The target is a glyoxalase from the Terrabacteria group: MKVAHLNHAVLYVRDLGRSVEFYKSILGLEEVTCMGDKMAFLKASGSENHHDLGLFALGSQAMTPSSGTLGLYHLAWEVKRIEDLVTAIDLLKEYGCFAGASDHGASKSVYGYDPDGNEFEIMWLVPRDTWGEMEHQTMVAPLNLAWEVEKYSF

The starting design is a 67-residue minibinder: SELEELLEEIDALLDEVIARYNAYQREAAETGSAEAARGVREDEREMRRLLDLYPEVWFEIERRKRQ

Predicted complex (target, then binder):
Amino acid sequence: MKVAHLNHAVLYVRDLGRSVEFYKSILGLEEVTCMGDKMAFLKASGSENHHDLGLFALGSQAMTPSSGTLGLYHLAWEVKRIEDLVTAIDLLKEYGCFAGASDHGASKSVYGYDPDGNEFEIMWLVPRDTWGEMEHQTMVAPLNLAWEVEKYSF
Amino acid sequence: SELEELLEEIDALLDEVIARYNAYQREAAETGSAEAARGVREDEREMRRLLDLYPEVWFEIERRKRQ
Repeated sequence: MKVAHLNHAVLYVRDLGRSVEFYKSILGLEEVTCMGDKMAFLKASGSENHHDLGLFALGSQAMTPSSGTLGLYHLAWEVKRIEDLVTAIDLLKEYGCFAGASDHGASKSVYGYDPDGNEFEIMWLVPRDTWGEMEHQTMVAPLNLAWEVEKYSF
Repeated sequence: SELEELLEEIDALLDEVIARYNAYQREAAETGSAEAARGVREDEREMRRLLDLYPEVWFEIERRKRQ
């Protein structure tokens, strides 16, 4: 047996409406269904899935897991253009949830947290036909986004 | 309708189970109680059952509204 791909994720959140608006505003997800104040399904605009993200609300008394415990590290979301990372950084800083940026060579990444502390990555994949030596490289370096936009934007 | 009443019942049960789940999680974290830890597991299982059922009833109500 072989899986085809990762299909979707589901997150526990405290407040459904807050989290739905957060993911719509930050990631541009579309609302598939919002069922009362308990659960919602969202999807990326071009996705063929029924939903890419589920949100289940546990209310204001829900506990945040202790720092450093085992579990999900982050979810990564792909954007189509390097300029989308500029927009992502600006939005994350405006919302006060920007957590960092990294250059991985063949991909460029921006990190943030949702209102409940769930970490996410927004990443851009360098076009495969330009990888060359990057195909076999692993790196974590500071992201020079202005230089990357100049290099890959057309 | 009977389906709308069922949805309200599931919603009320979800509220109750979620509140108890949250209370058990806090108690287990604060005291290390084995009873509270059991409560977390039992209520999470019940919560997941209700979370599976709720959308089934929701979509059936919506489907009937379009007839």

Every structure and outcome here is a computed prediction, not a measurement.

We begin with two replacements in the binder's second helix, arginine 48 to glutamate and leucine 51 to glutamate. Arg48 only grazes the target's Tyr12, while Leu51 rests on its Met39 and Phe56. Swapped into the starting design, the pair leaves predicted binding about the same, so the start remains the current lead. Glu48 makes no lasting contact, but Glu51 keeps the leucine's partners and hydrogen-bonds to Tyr12. That gain may be offset by the binder's Met47 leaving target Leu58.

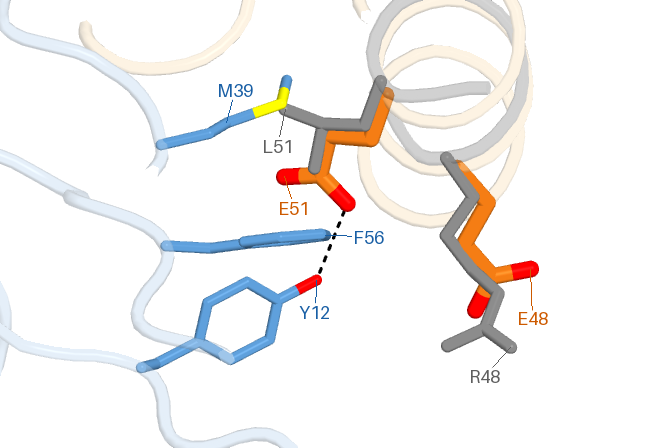
Arginine 48 and leucine 51 to glutamate, with old side chains gray, new ones orange, and target Tyr12, Met39 and Phe56 blue. Dashes in these pictures mark polar contacts in a single prediction; the text follows the consensus of the predictions, so the two can differ.

In the first helix, take aspartate 15 to tyrosine with asparagine 22 to glutamine. Asp15 forms a salt bridge with target Lys38, and Asn22 hydrogen-bonds to the backbone of target Leu58 while lying against Gln61. Here is the call: predicted binding is far down. The binder can no longer be placed reliably. Disturbing those polar links is a plausible cause, though we cannot divide the blame.

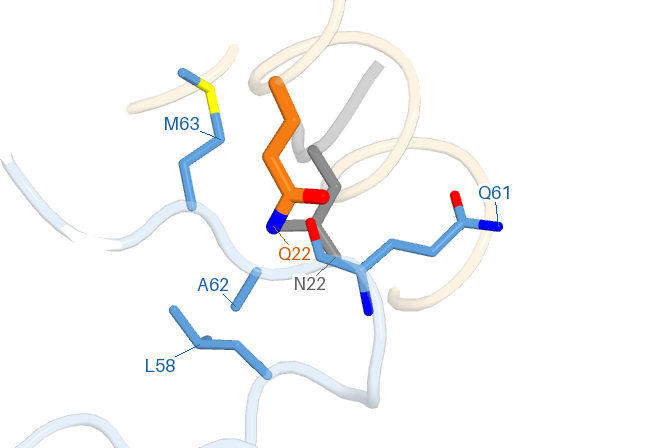
Asparagine 22 to glutamine, beside target Leu58, Gln61, Ala62 and Met63.

Now consider phenylalanine 59 to tyrosine, in the second helix, where the ring sits against target Thr33. If I had to sum up the prediction in a word, it would be neutral. Tyr59 keeps the packing and adds a hydrogen bond to Thr33, which may merely replace bonds to water. We keep the phenylalanine.

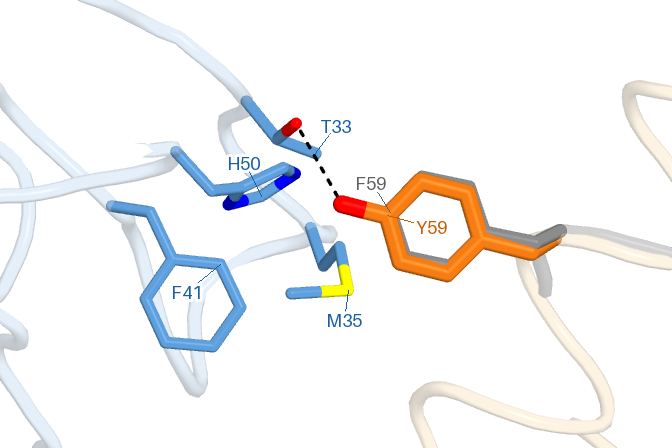
Phenylalanine 59 to tyrosine, with target Thr33, Met35, Phe41 and His50.

The next variant combines aspartate 15 to histidine with glutamine 25 to proline. Asp15 pairs with target Lys38, and Gln25 leans on Met63 in a target loop. Under this variant, interaction is expected to be strongly disfavoured. No trustworthy bound arrangement emerges. Histidine lacks the negative charge, and proline tends to break helices, so either could be responsible.

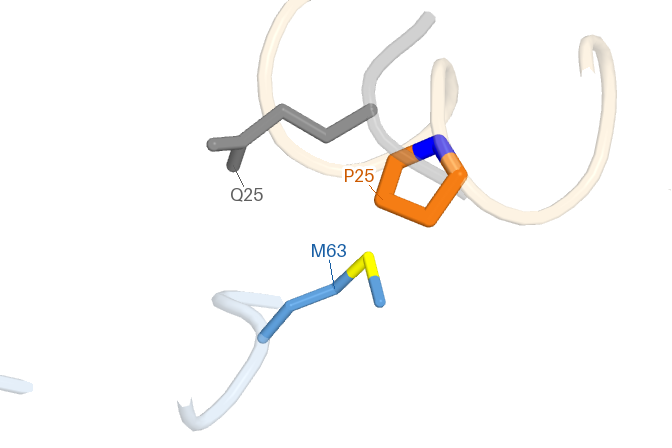
Glutamine 25 to proline, laid onto the earlier design's pose near target Met63.

We return to the ring against target Thr33, this time with phenylalanine 59 to methionine. With methionine introduced, computed affinity holds steady, and the current lead stays. Met59 only brushes target Met35, which suggests that packing on Thr33 contributes little.

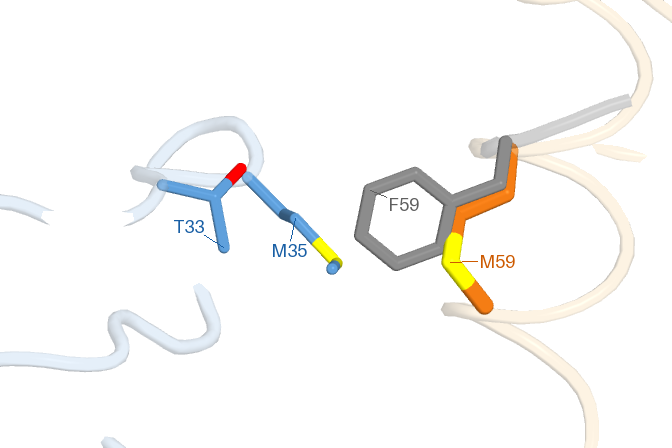
Phenylalanine 59 to methionine, near target Thr33 and Met35.

Also in the second helix, we have glutamate 44 to alanine with proline 55 to serine. Glu44 just reaches target Tyr12, and Pro55 sits on the target's strand residues Met35 and Met39. In the presence of both replacements, modelled binding appears unaffected, and neither is kept. Ala44 has no stable partner, and Ser55 retains only Met35. Elsewhere, the binder gains packing on target Phe56 and Met35 but loses some on Met63, changes that may cancel.

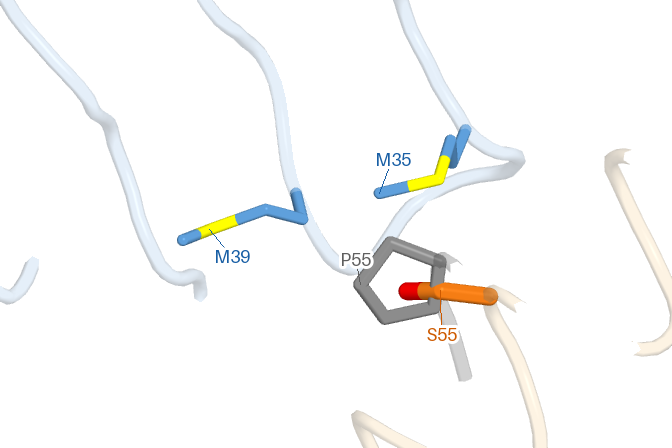
Proline 55 to serine, with target Met35 and Met39.

What about asparagine 22 to lysine? This is the binder residue that meets target Gln61 and the backbone of Leu58. Swapped into the current lead, lysine impairs predicted binding. It still makes the backbone hydrogen bond, but the packing on Gln61 goes, and the binder's Arg26 lets go of target Gln61 and Met63. The shorter asparagine probably fits this loop better, which would also agree with the earlier glutamine variant.

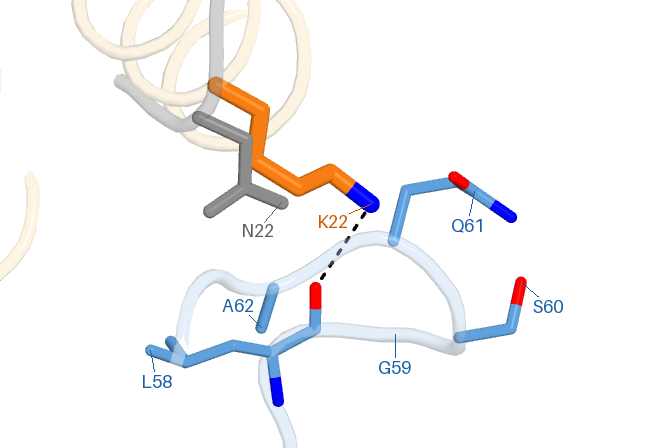
Asparagine 22 to lysine, along the target loop from Leu58 to Ala62.

Near the binder's two ends are leucine 7 to tryptophan and lysine 65 to arginine. Neither original residue has a regular partner on the target. The call here is that predicted binding is up, and both replacements enter the current lead. Trp7 lies on target Gly36, while Arg65 stays out of contact. The binder's Tyr54 also gains a hydrogen bond to the backbone of target Met35 and packing against Lys38. Glycine leaves room for a broad ring to approach the backbone, a plausible explanation, although neither replacement is tested alone.

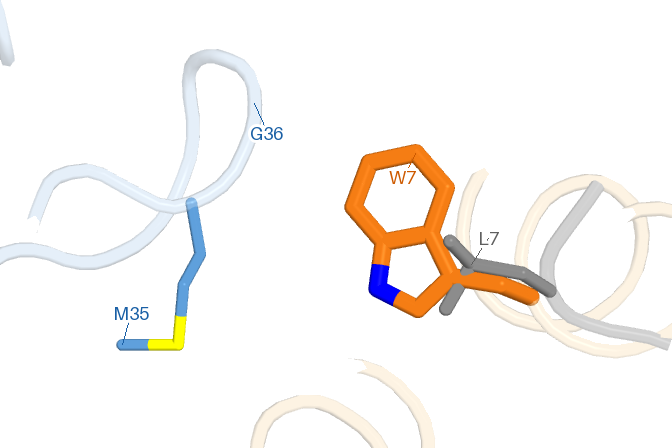
Leucine 7 to tryptophan, beside target Met35 and Gly36.

Next is methionine 47 to alanine, at a second-helix position that touches target Tyr12 and Leu58. In a word, the prediction is worse. Ala47 holds on to neither, and although the binder's Trp7 picks up target Met35, that apparently cannot make up for the missing hydrophobic bulk. Met47 stays.

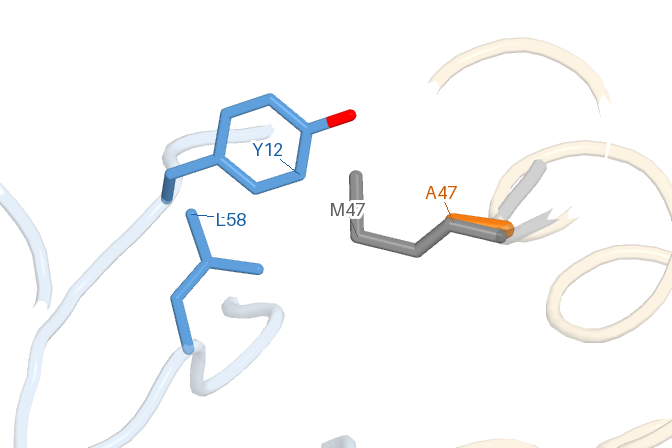
Methionine 47 to alanine, with target Tyr12 and Leu58.

Tyrosine 24 to histidine changes a first-helix residue that has no persistent contact with the target. Under this variant, interaction is expected to be essentially unaffected. His24 finds no partner either, which probably explains the result, and we keep the tyrosine.

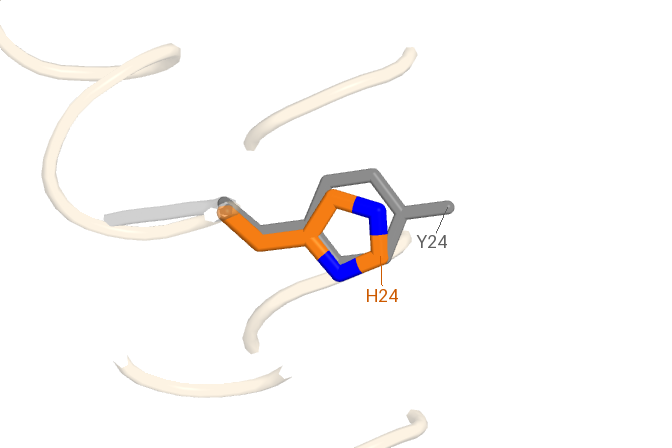
Tyrosine 24 to histidine, with no target residue near enough to draw.

Now take phenylalanine 59 to arginine. In the current lead, the ring lies against target Thr33, Phe41 and His50. With arginine introduced, predicted affinity falls. Arg59 manages only a glancing contact with Phe41. Since tyrosine and methionine are tolerated in the starting design, the trouble is more likely a charge in partly hydrophobic surroundings than the loss of the ring.

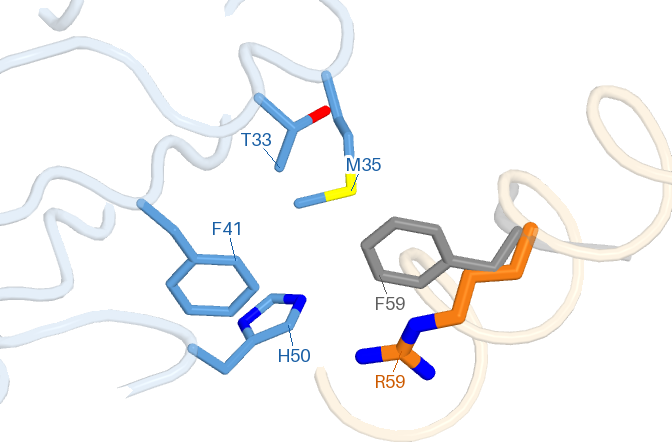
Phenylalanine 59 to arginine, among target Thr33, Met35, Phe41 and His50.

One helical turn back is proline 55 to methionine, where the proline rests on target Met35 and Met39. In its presence, modelled binding appears enhanced, and Met55 joins the current lead. It keeps Met35 and trades Met39 for target Phe41. Its binder neighbours adjust: Met47 moves from target Leu58 to Phe56, Phe59 moves from Thr33 to Met35, and Tyr54 leaves Met39. A long, flexible, nonpolar side chain probably fills this patch better. Removing proline may also ease the helix, but the serine variant suggests that this is not enough.

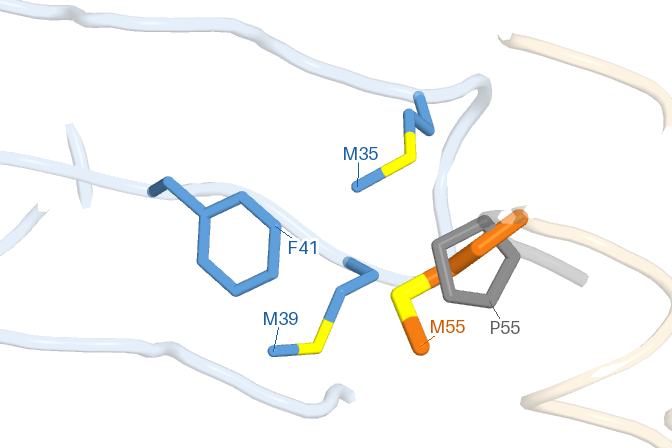
Proline 55 to methionine, with target Met35, Met39 and Phe41.

At the same position, methionine 55 to alanine replaces the side chain now touching target Met35 and Phe41. Swapped into the current lead, alanine weakens predicted binding. Ala55 contacts Met35 and Met39, just as proline does. Alanine is very comfortable in a helix, so this supports the idea that methionine's advantage comes from its reach toward Phe41.

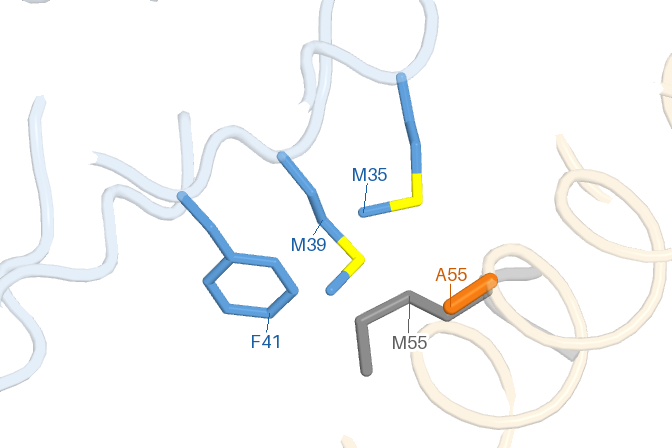
Methionine 55 to alanine, near target Met35, Met39 and Phe41.

In the first helix, we pair tryptophan 7 to lysine with tyrosine 21 to glutamine. Trp7 covers target Gly36, and Tyr21 skims target Tyr12 and Leu58. Here the call is that computed binding is down. Neither new residue settles against the target, and the binder's Tyr54 loses its hydrogen bond to the Met35 backbone. That bond comes and goes with Trp7, hinting that the ring supports it, though losing Tyr21 may matter too.

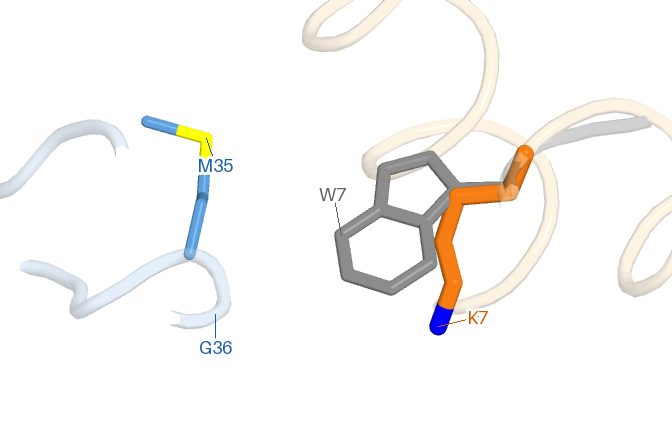
Tryptophan 7 to lysine, beside target Met35 and Gly36.

Along the same helix is isoleucine 18 to aspartate. Ile18 nestles against target Lys38, Phe56 and Leu58. My summary of this prediction is much worse. Asp18 makes only faint contact with those residues and Ala57, although the binder's Tyr21 now rests on Leu58. You might expect the nearby lysine to welcome an acid, but lost packing and the cost of burying a charge probably outweigh any attraction.

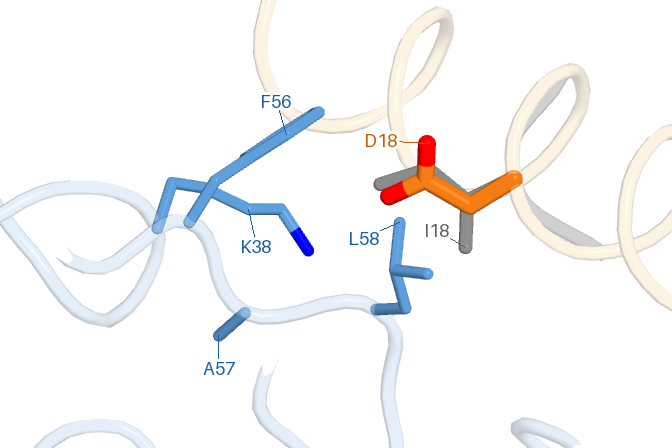
Isoleucine 18 to aspartate, with target Lys38, Phe56, Ala57 and Leu58.

Another variant spans both helices, with isoleucine 18 to glycine and tyrosine 54 to serine. Ile18 has the contacts we just met, while Tyr54 lies against target Met35 and Lys38 and bonds to the Met35 backbone. Under this variant, interaction is predicted to be heavily disfavoured. Neither small residue keeps hold of the target. The binder's Leu14 also loses Lys38, and its Trp7 and Met47 switch partners. Hollowing out the interface is the likely cause, but we cannot say how much each replacement costs.

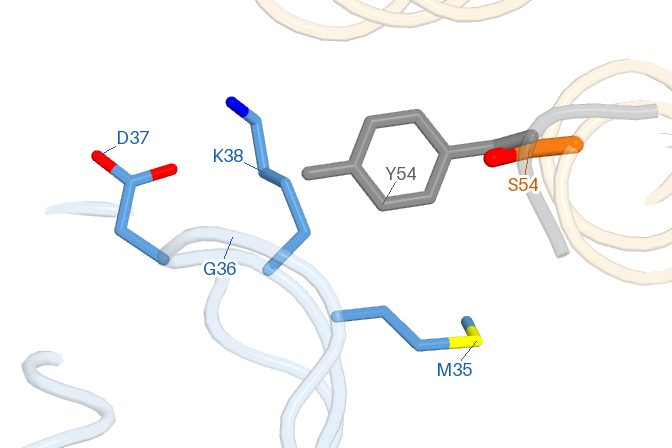
Tyrosine 54 to serine, beside target Met35, Gly36, Asp37 and Lys38.

Consider methionine 47 to proline, with Met47 now resting on target Phe56. With proline introduced, computed affinity falls sharply. Pro47 hardly reaches Phe56, and the binder's Arg26 loses its hydrogen bond to the backbone of target Gln61. New contacts from Arg48 to target Tyr12 and from Met55 to target Met39 do not rescue it. Like alanine, proline removes bulk, and it probably distorts the helix as well.

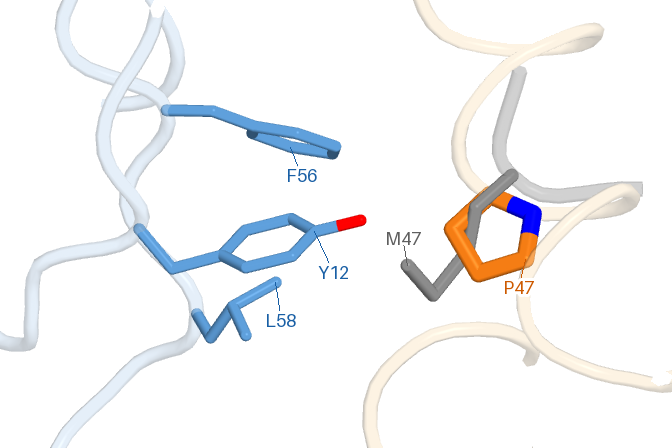
Methionine 47 to proline, with target Tyr12, Phe56 and Leu58.

The best design overall carries leucine 7 to tryptophan, proline 55 to methionine and lysine 65 to arginine. It is predicted to bind far better than the start, and its interface is modelled with confidence.

Its sequence is: SELEELWEEIDALLDEVIARYNAYQREAAETGSAEAARGVREDEREMRRLLDLYMEVWFEIERRRRQ

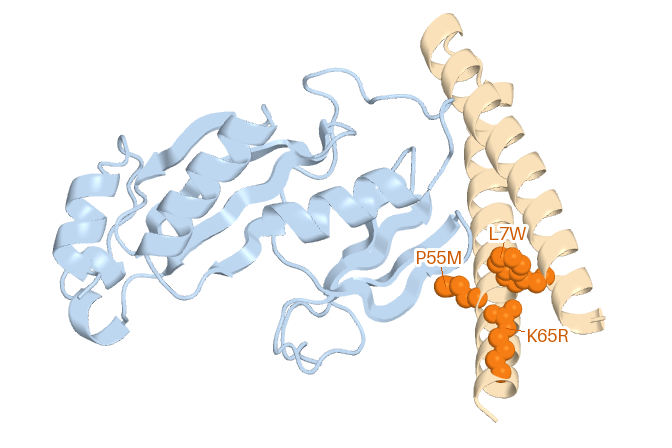
The whole final complex, with the target pale blue, the binder pale orange, and Trp7, Met55 and Arg65 as orange spheres.

So what does this target want from a binder? The predictions favour substantial nonpolar side chains over its hydrophobic strands: the binder's Ile18 and Met47 against target Phe56, and Met55 reaching target Met35 and Phe41. Trp58 also covers Met35, though it is never varied. Position 51, over target Met39 and Phe56, is more forgiving, accepting glutamate when Glu48 comes with it, and position 59 accepts large, uncharged residues.

Around that core, the predictions favour designs with Trp7 over target Gly36 and Tyr54 bonded to the Met35 backbone. They also favour keeping the polar links: Asp15, alongside the untested Asp11, paired with target Lys38, and a compact Asn22 working with Arg26 to hold the backbone of the target loop from Leu58 to Met63. The evidence for positions 7, 15 and 54 comes only from paired replacements.

What the predictions advise against is a buried charge at 18, arginine at 59, longer side chains at 22, trimming the methionines at 47 and 55, and new prolines within the helices that face the target.